Design review of a minibinder against an Actinoalloteichus polyketide cyclase

The target was the polyketide cyclase / dehydrase and lipid transport protein from Actinoalloteichus, or possibly one domain of it.

Target sequence: MSGANSVAAEWISYLDSQAVELSVEVAAERIALVGGRSDVAAAVRVEVARTDTADLLDMLGRGRFLDLPAVQDGEPRRLRLERQATGVEVAVLRLRHDDLVARWLVAARYVPALLAALRNALTELDTREALAGLEVS

Starting minibinder, 83 residues: LAYIETFRPSSGPATEEDVRAFLELYEELSEEDRAELGRKAKRYFAFFRELMGPSPENDRAIGDFLINMGKAYAVRKLEAAMQ

Predicted starting complex, target first:
Amino acid sequence: MSGANSVAAEWISYLDSQAVELSVEVAAERIALVGGRSDVAAAVRVEVARTDTADLLDMLGRGRFLDLPAVQDGEPRRLRLERQATGVEVAVLRLRHDDLVARWLVAARYVPALLAALRNALTELDTREALAGLEVS
Amino acid sequence: LAYIETFRPSSGPATEEDVRAFLELYEELSEEDRAELGRKAKRYFAFFRELMGPSPENDRAIGDFLINMGKAYAVRKLEAAMQ
């Protein structure tokens, strides 16, 4: 199974922020970002296609802005990453209204850890698919 | 080049200006990068349309997303090519 790959992040509201964890999970053909929310027990879980993870890695390494299709609770979402002076903002928005569902700031010092977590998750997914292919053949 | 340095993510409907900016960036992409962007756009449109259902409103929302995603993609590729 995937290992727990979490980084410290801040849940951002318009008035304040709260320390939370942002985790990377592996699912079938998808990678999920899972993060806490202030004042809410349930975490927000947003999935992107495995084929879009290269763009996430590139964005975390050197990009200024990334906008990807995503799914959260079976609903269409935009996963938006934007580089700030202090780190990378990760937002989940509704598609039609640009309404904010979740917003985290990953401080610059933690971005390499998130990048590593994503790489580990991708390697794990690719390994599982390769082993499944050998078993079938 | 000036568009690359001043690029900001947009929200809401894609304006005529957004489309024009995208087309200018698109013309500067390599043939390989144009092809990759086309494949992404086709896949993303199909993904959202299947999830949301076909309608003029949904197609417009997806189109607006694709313009903004395309601008971000092009800026990223052109910046990388300059290094």

Every structure and binding outcome described here came from computation, and none was measured in an experiment.

Round 1 made the swaps S10L+F48H in the starting binder. S10, in a loop, had a backbone hydrogen bond to target R80, and F48, on helix 2, lay against target P69, P76 and L95. The variant ranked far worse and was dropped. L10 kept the backbone bond, while H48 kept the same neighbors and added a hydrogen bond to the backbone of target R77. A polar ring may have suited this nonpolar patch poorly, although the two swaps were not separated.

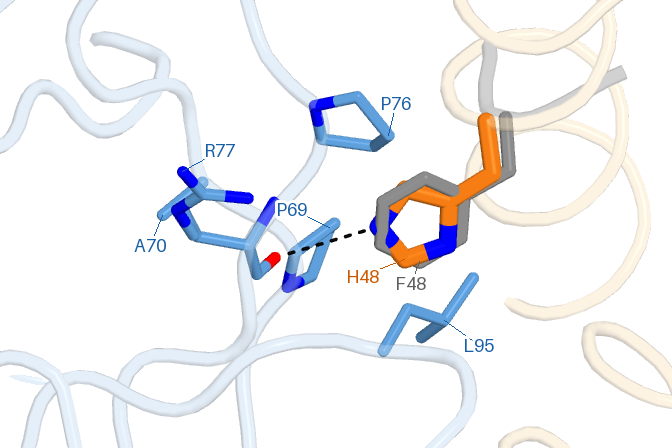
F48H, with the old side chain in gray, the new one in orange, and target P69, P76, R77 and L95 in blue. Here and below, any dashes link polar atoms that lie close in one sampled model; only those that persist from model to model count as bonds in the text.

Round 2 tried F7Y+A61V on the starting design. Loop residue F7 rested on target F65, and A61, on helix 3, only grazed target R96. Predicted binding improved, and this variant became the working design. Y7 still met target F65, and V61 filled space against target L95 and R96, though the binder's own F65 lost touch with target D67. The added bulk of valine was a plausible source of the gain, but neither swap was tested alone.

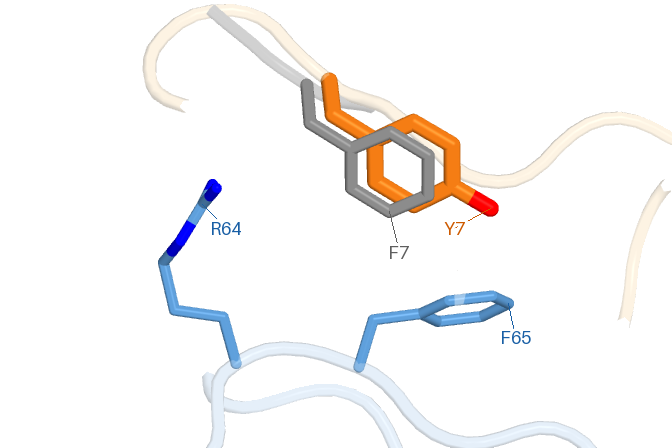
F7Y beside target R64 and F65.

Round 3 changed two aromatics on helix 2 with Y44L+F48R. Y44 had hydrogen-bonded to target D52 and leaned on target P69, while F48 covered target P69, P76 and L95. The result ranked far worse than the working design. No reliable bound arrangement emerged, so there were no new contacts to read. Removing both rings and bringing a charge to a nonpolar surface probably undermined the interface.

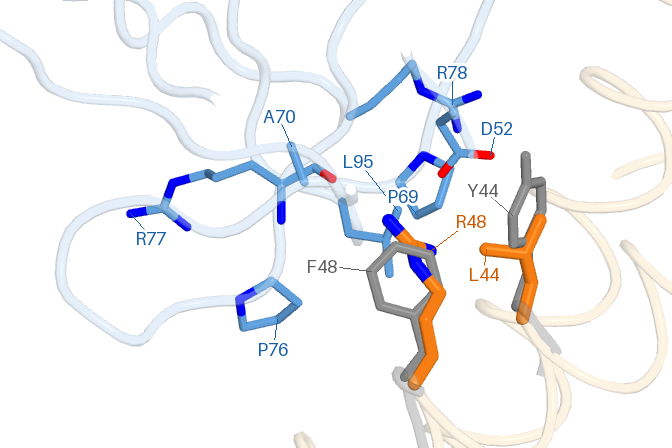
Y44L+F48R laid onto the earlier design's pose, near target D52, P69, P76 and L95.

Round 4 paired a reversion with a trimmed side chain, Y7F+N58A. Y7 had sat against target F65, and N58, on helix 3, had hydrogen-bonded to target R96. Predicted binding was essentially unchanged, and the working design kept Y7 and N58. F7 made the same contact as tyrosine, while A58 made no lasting one. Elsewhere, binder L51 reached target V71, binder Y44 lost its hydrogen bond to target D52, and binder R76 lost its salt bridges to target D55 and D58. Neither the Y7 hydroxyl nor the N58 amide appeared essential.

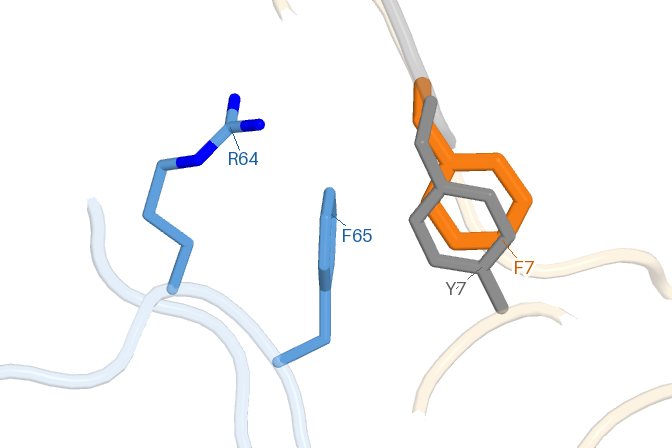
Y7F with target R64 and F65.

Round 5 introduced F48L+F65H. F48 had covered the target's P69, P76 and L95 patch, and binder F65, on helix 3, had nestled among target L68, P69, R78 and L95. This pair ranked worse. L48 no longer reached target P76, and H65 gave up target L68 and P69 while hydrogen-bonding to the backbone of target L95. Binder M69 picked up target L68 and P69, but binder V61 lost its contacts. The smaller side chains likely covered the nonpolar surface less completely.

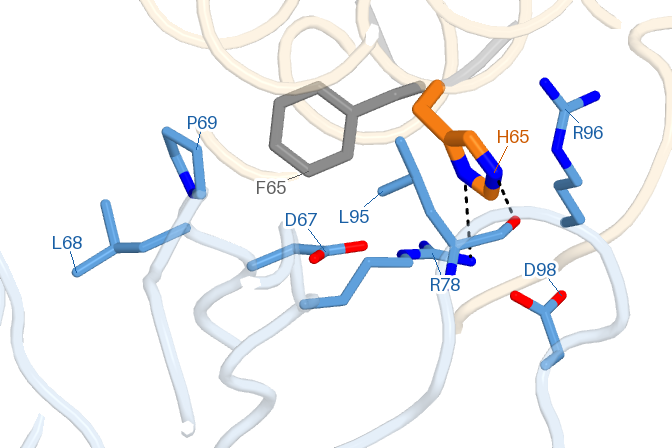
Binder F65H among target L68, P69, R78 and L95.

Round 6 tested S11F+R43H. In the loop, S11 had touched and hydrogen-bonded to target D98. On helix 2, R43 had a hydrogen bond to target T51 and a salt bridge to target D52. Predicted binding was reduced. F11 spread across target R80, L93 and D98 without the hydrogen bond, and H43 found no stable partner. The added packing apparently did not repay the lost polar bonds, though which swap cost more was unclear.

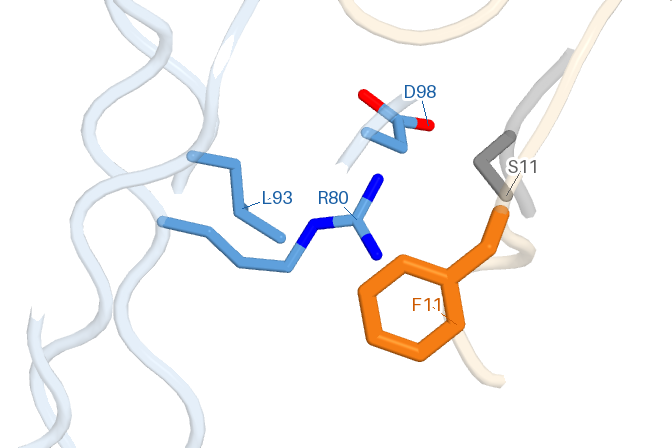
S11F next to target R80, L93 and D98.

In round 7 the swaps were F48N+E57R. F48 had contacted target P69, P76 and L95, and E57, on helix 3, had formed a salt bridge with target R96. Predicted binding was sharply reduced, and the binder could not be placed on the target with confidence. On chemical grounds, a small amide would cover the nonpolar patch poorly, and an arginine facing target R96 could turn attraction into repulsion.

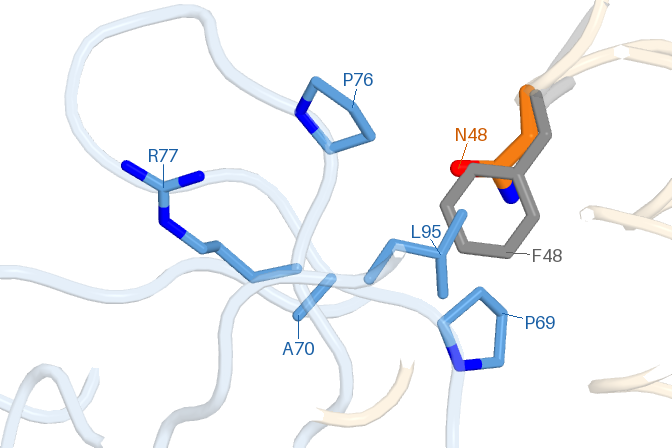
F48N laid onto the earlier design's pose, with target P69, P76 and L95.

Round 8 combined R43D+F65M. R43 had bonded to target T51 and D52, and binder F65 had touched target L68, P69, R78 and L95. The combination ranked far worse. D43 held no steady contact, and M65 retained only target R78 and L95. New backbone bonds from the binder's loop to target R64 and R78 did not compensate. An acid near target D52 may have been repelled, and flexible methionine may have been a poor substitute for a flat ring.

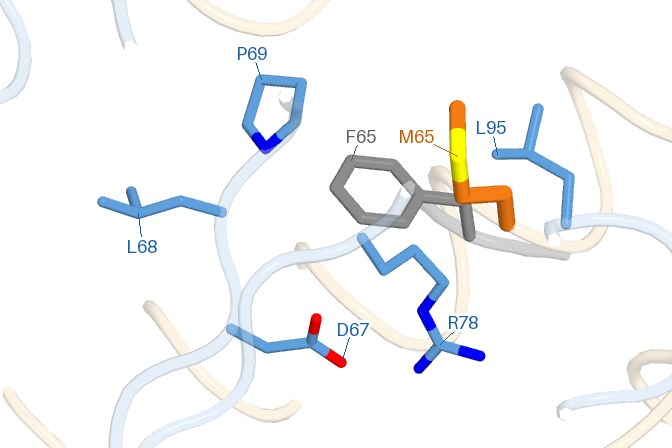
Binder F65M with target L68, P69, R78 and L95.

Round 9 applied Y7M+F48Q, replacing the ring against target F65 and the ring against target P69, P76 and L95. A large reduction in predicted binding followed. M7 only brushed target R64 and F65, Q48 held on to target P69 alone, and binder M52 lost target L95. Thinner nonpolar packing at both sites was the likely cause.

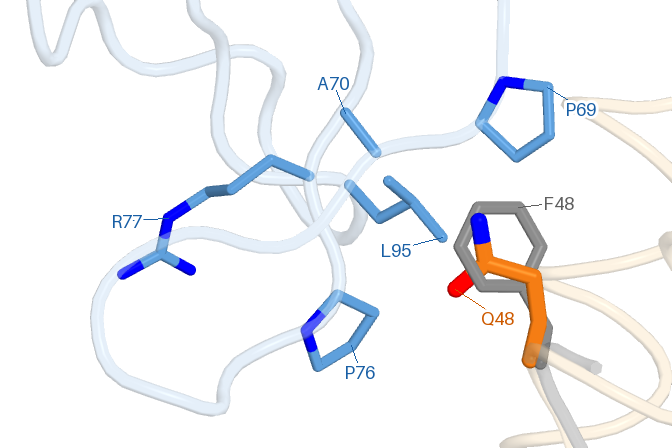
F48Q near target P69, P76 and L95.

Round 10 made the swaps R43N+E57D. R43 had engaged target T51 and D52, and E57 had paired with target R96. The variant ranked about level with the working design and was not adopted. N43 had no persistent contact, the shorter D57 preserved the salt bridge, and binder R60 came near the like charge of target R96. The bonds made by R43 therefore seemed dispensable, at least in this pairing.

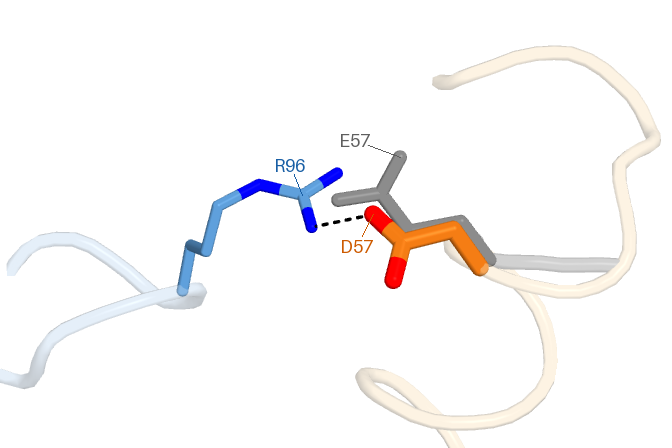
E57D beside target R96.

Round 11 tried Y44N+F48W. Y44 had met target D52 and P69, and F48 had met target P69, P76 and L95. This design ranked far worse. N44 still touched target P69 but lost target D52, while W48 kept all the partners of phenylalanine. Losing the tyrosine's reach could explain the drop, as could an awkward fit of the larger tryptophan, although the contacts showed no sign of the latter.

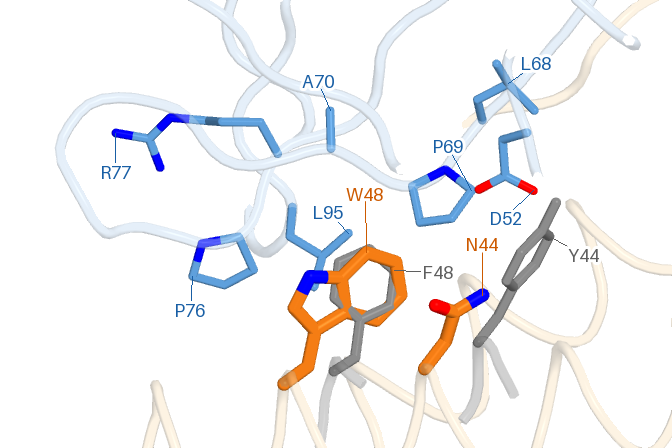
Y44N+F48W with target D52, P69, P76 and L95.

Round 12 tested S11D+K40L. S11 had hydrogen-bonded to target D98, and K40, on helix 2, had salt bridges to target D52 and D55. Predicted binding was reduced. D11 traded target D98 for a salt bridge with target R80, L40 made no lasting contact, and binder R60 approached target R96, a like charge. One reading was that the new ion pair was worth less than the serine's bond and the lysine's hold on the acidic target helix.

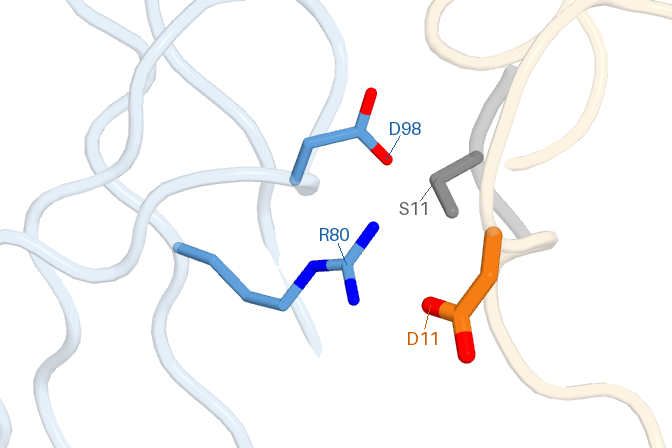
S11D with target R80 and D98.

Round 13 altered helix 2 with F47M+L51R. F47 had lain over target P69 and V71, and L51 against target P76. The pair ranked worse than the working design. M47 kept only target P69, while R51 left target P76 for V71 and came close to the positive charge of target R30. Lost packing and charge repulsion could both have contributed.

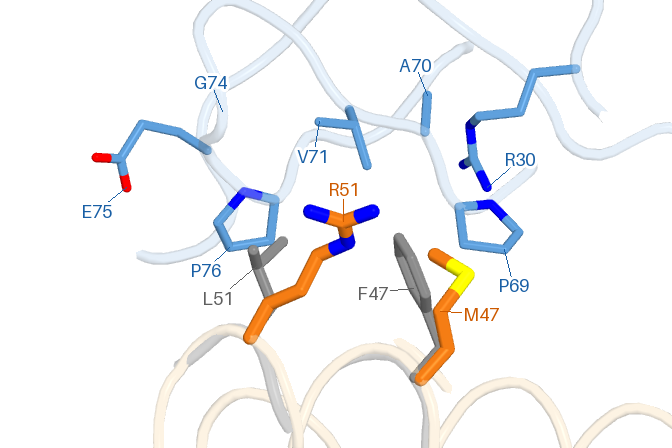
F47M+L51R among target R30, P69, V71 and P76.

Round 14 brought together R43N+L51F. R43 had bonded to target T51 and D52, and L51 had touched target P76. Predicted binding was greatly reduced. N43 again lacked a partner, F51 contacted both target V71 and P76, and binder S11 lost its hydrogen bond to target D98. Because R43N had been tolerated alongside E57D, suspicion fell on the bulkier F51 or on the combination, though the new ring's contacts did not explain so large a drop.

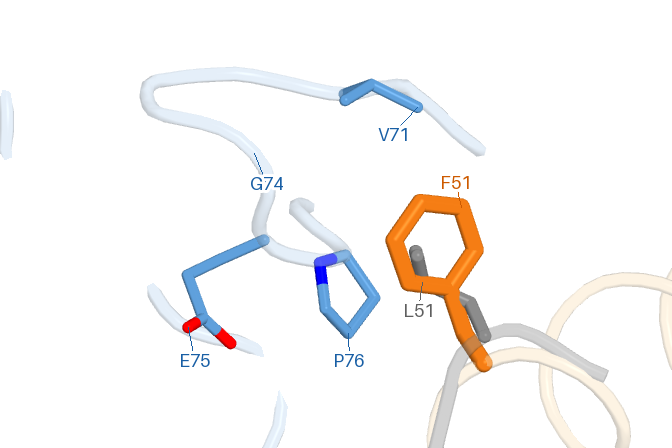
L51F beside target V71 and P76.

Round 15 introduced two amides, L51N+E79Q. L51 had rested on target P76, and E79, on helix 3, had a salt bridge to target R64. The variant ranked worse. N51 stayed against target P76, and Q79 touched and hydrogen-bonded to target R64. The binder's loop gained backbone bonds, but binder M52 lost target P76 and binder F65 exchanged target P69 for D67. Looser nonpolar packing, the missing ion pair, or both were probably responsible.

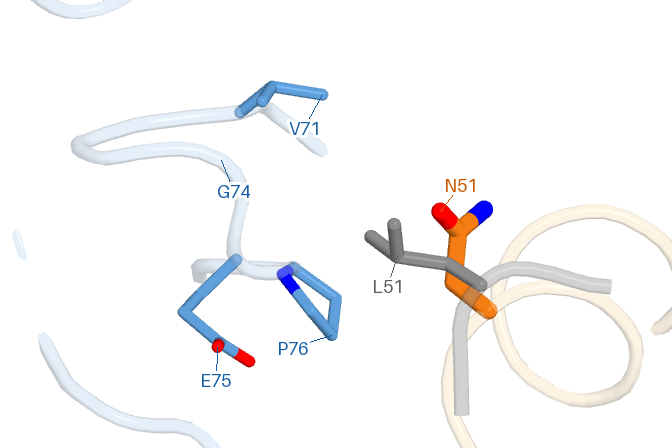
L51N near target V71 and P76.

Round 16 enlarged two loop residues with Y7W+S11R. Y7 had leaned on target F65, and S11 had hydrogen-bonded to target D98. The ranking hardly moved, so the working design remained the one from round 2. W7 kept the contact with target F65, and R11 lay against target D98 without a hydrogen bond. The loop seemed to have room for these larger side chains but drew no net benefit from them.

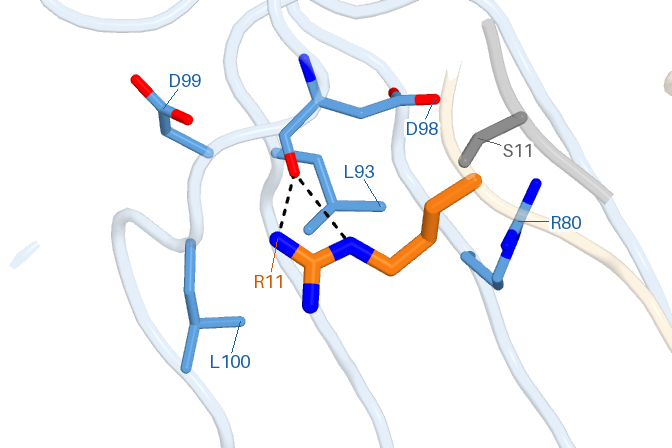
S11R with target R80, L93 and D98.

Round 17 made the loop swaps I4D+S11T. I4 had a backbone hydrogen bond to target R64, and S11 had its hydrogen bond to target D98. The variant ranked better and became the working design. D4 had no steady contact, whereas T11 kept the bond to target D98, touched target L93 and added a backbone bond to target R78. Binder P9 gained a backbone bond to target R80, binder F65 and A72 reached target D67 and L66 respectively, and binder Y7 left target F65. Threonine, which adds a methyl while keeping a hydroxyl, may have seated the loop better along the target strand, but a contribution from D4 could not be excluded.

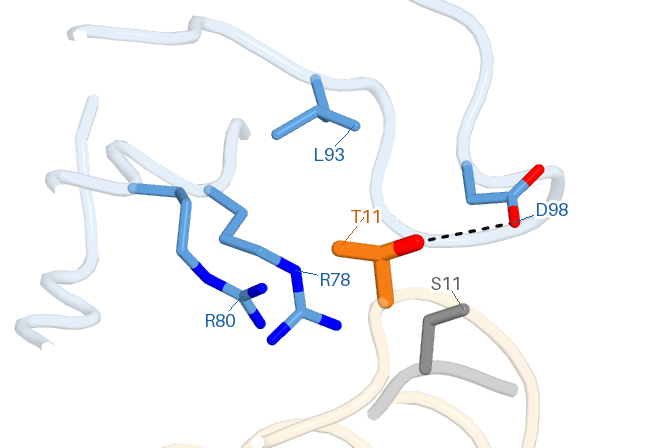
S11T among target R78, R80, L93 and D98.

The best design overall was the one from round 17, carrying I4D+F7Y+S11T+A61V. It ranked far better than the start, and its interface was predicted with confidence.

Final sequence: LAYDETYRPSTGPATEEDVRAFLELYEELSEEDRAELGRKAKRYFAFFRELMGPSPENDRVIGDFLINMGKAYAVRKLEAAMQ

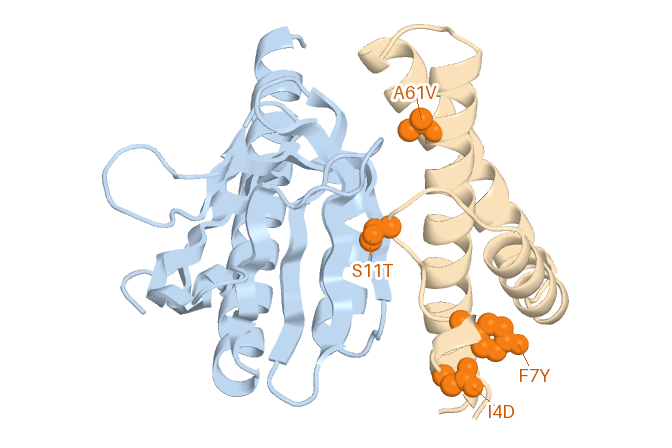
The whole final complex, with the target in pale blue, the binder in pale orange and the side chains that differ from the start as orange spheres.

The predictions favored a binder that covered target P69, V71, P76 and L95 with nonpolar side chains, supplied here by Y44, F47, F48, L51, M52, V61 and F65. Every variant that replaced binder Y44, F47, F48, L51 or F65 ranked worse or far worse, although each carried a second swap. The safest choices were thus tyrosine at 44, phenylalanine at 47, 48 and 65, leucine at 51 and valine at 61. Polar or charged replacements in this cluster were disfavored, and variants with larger or smaller nonpolar substitutes for those rings or the leucine also fell behind.

Around that core, the predictions favored complementary charges: binder K40 and R76 toward the acidic target helix bearing D55 and D58, an acid at binder 57 facing target R96, and binder E79 facing target R64. Binder R43 and N58 were each replaceable in one pairing. An acid near target D52, or an arginine swapped in near target R30 or R96, appeared only in lower-ranked designs and looked best avoided. In the binder's loop, position 7 tolerated different aromatics, and the preferred arrangement had residues 9 to 11 making backbone bonds to target R78 and R80, with a small hydroxyl-bearing side chain at 11 reaching target D98.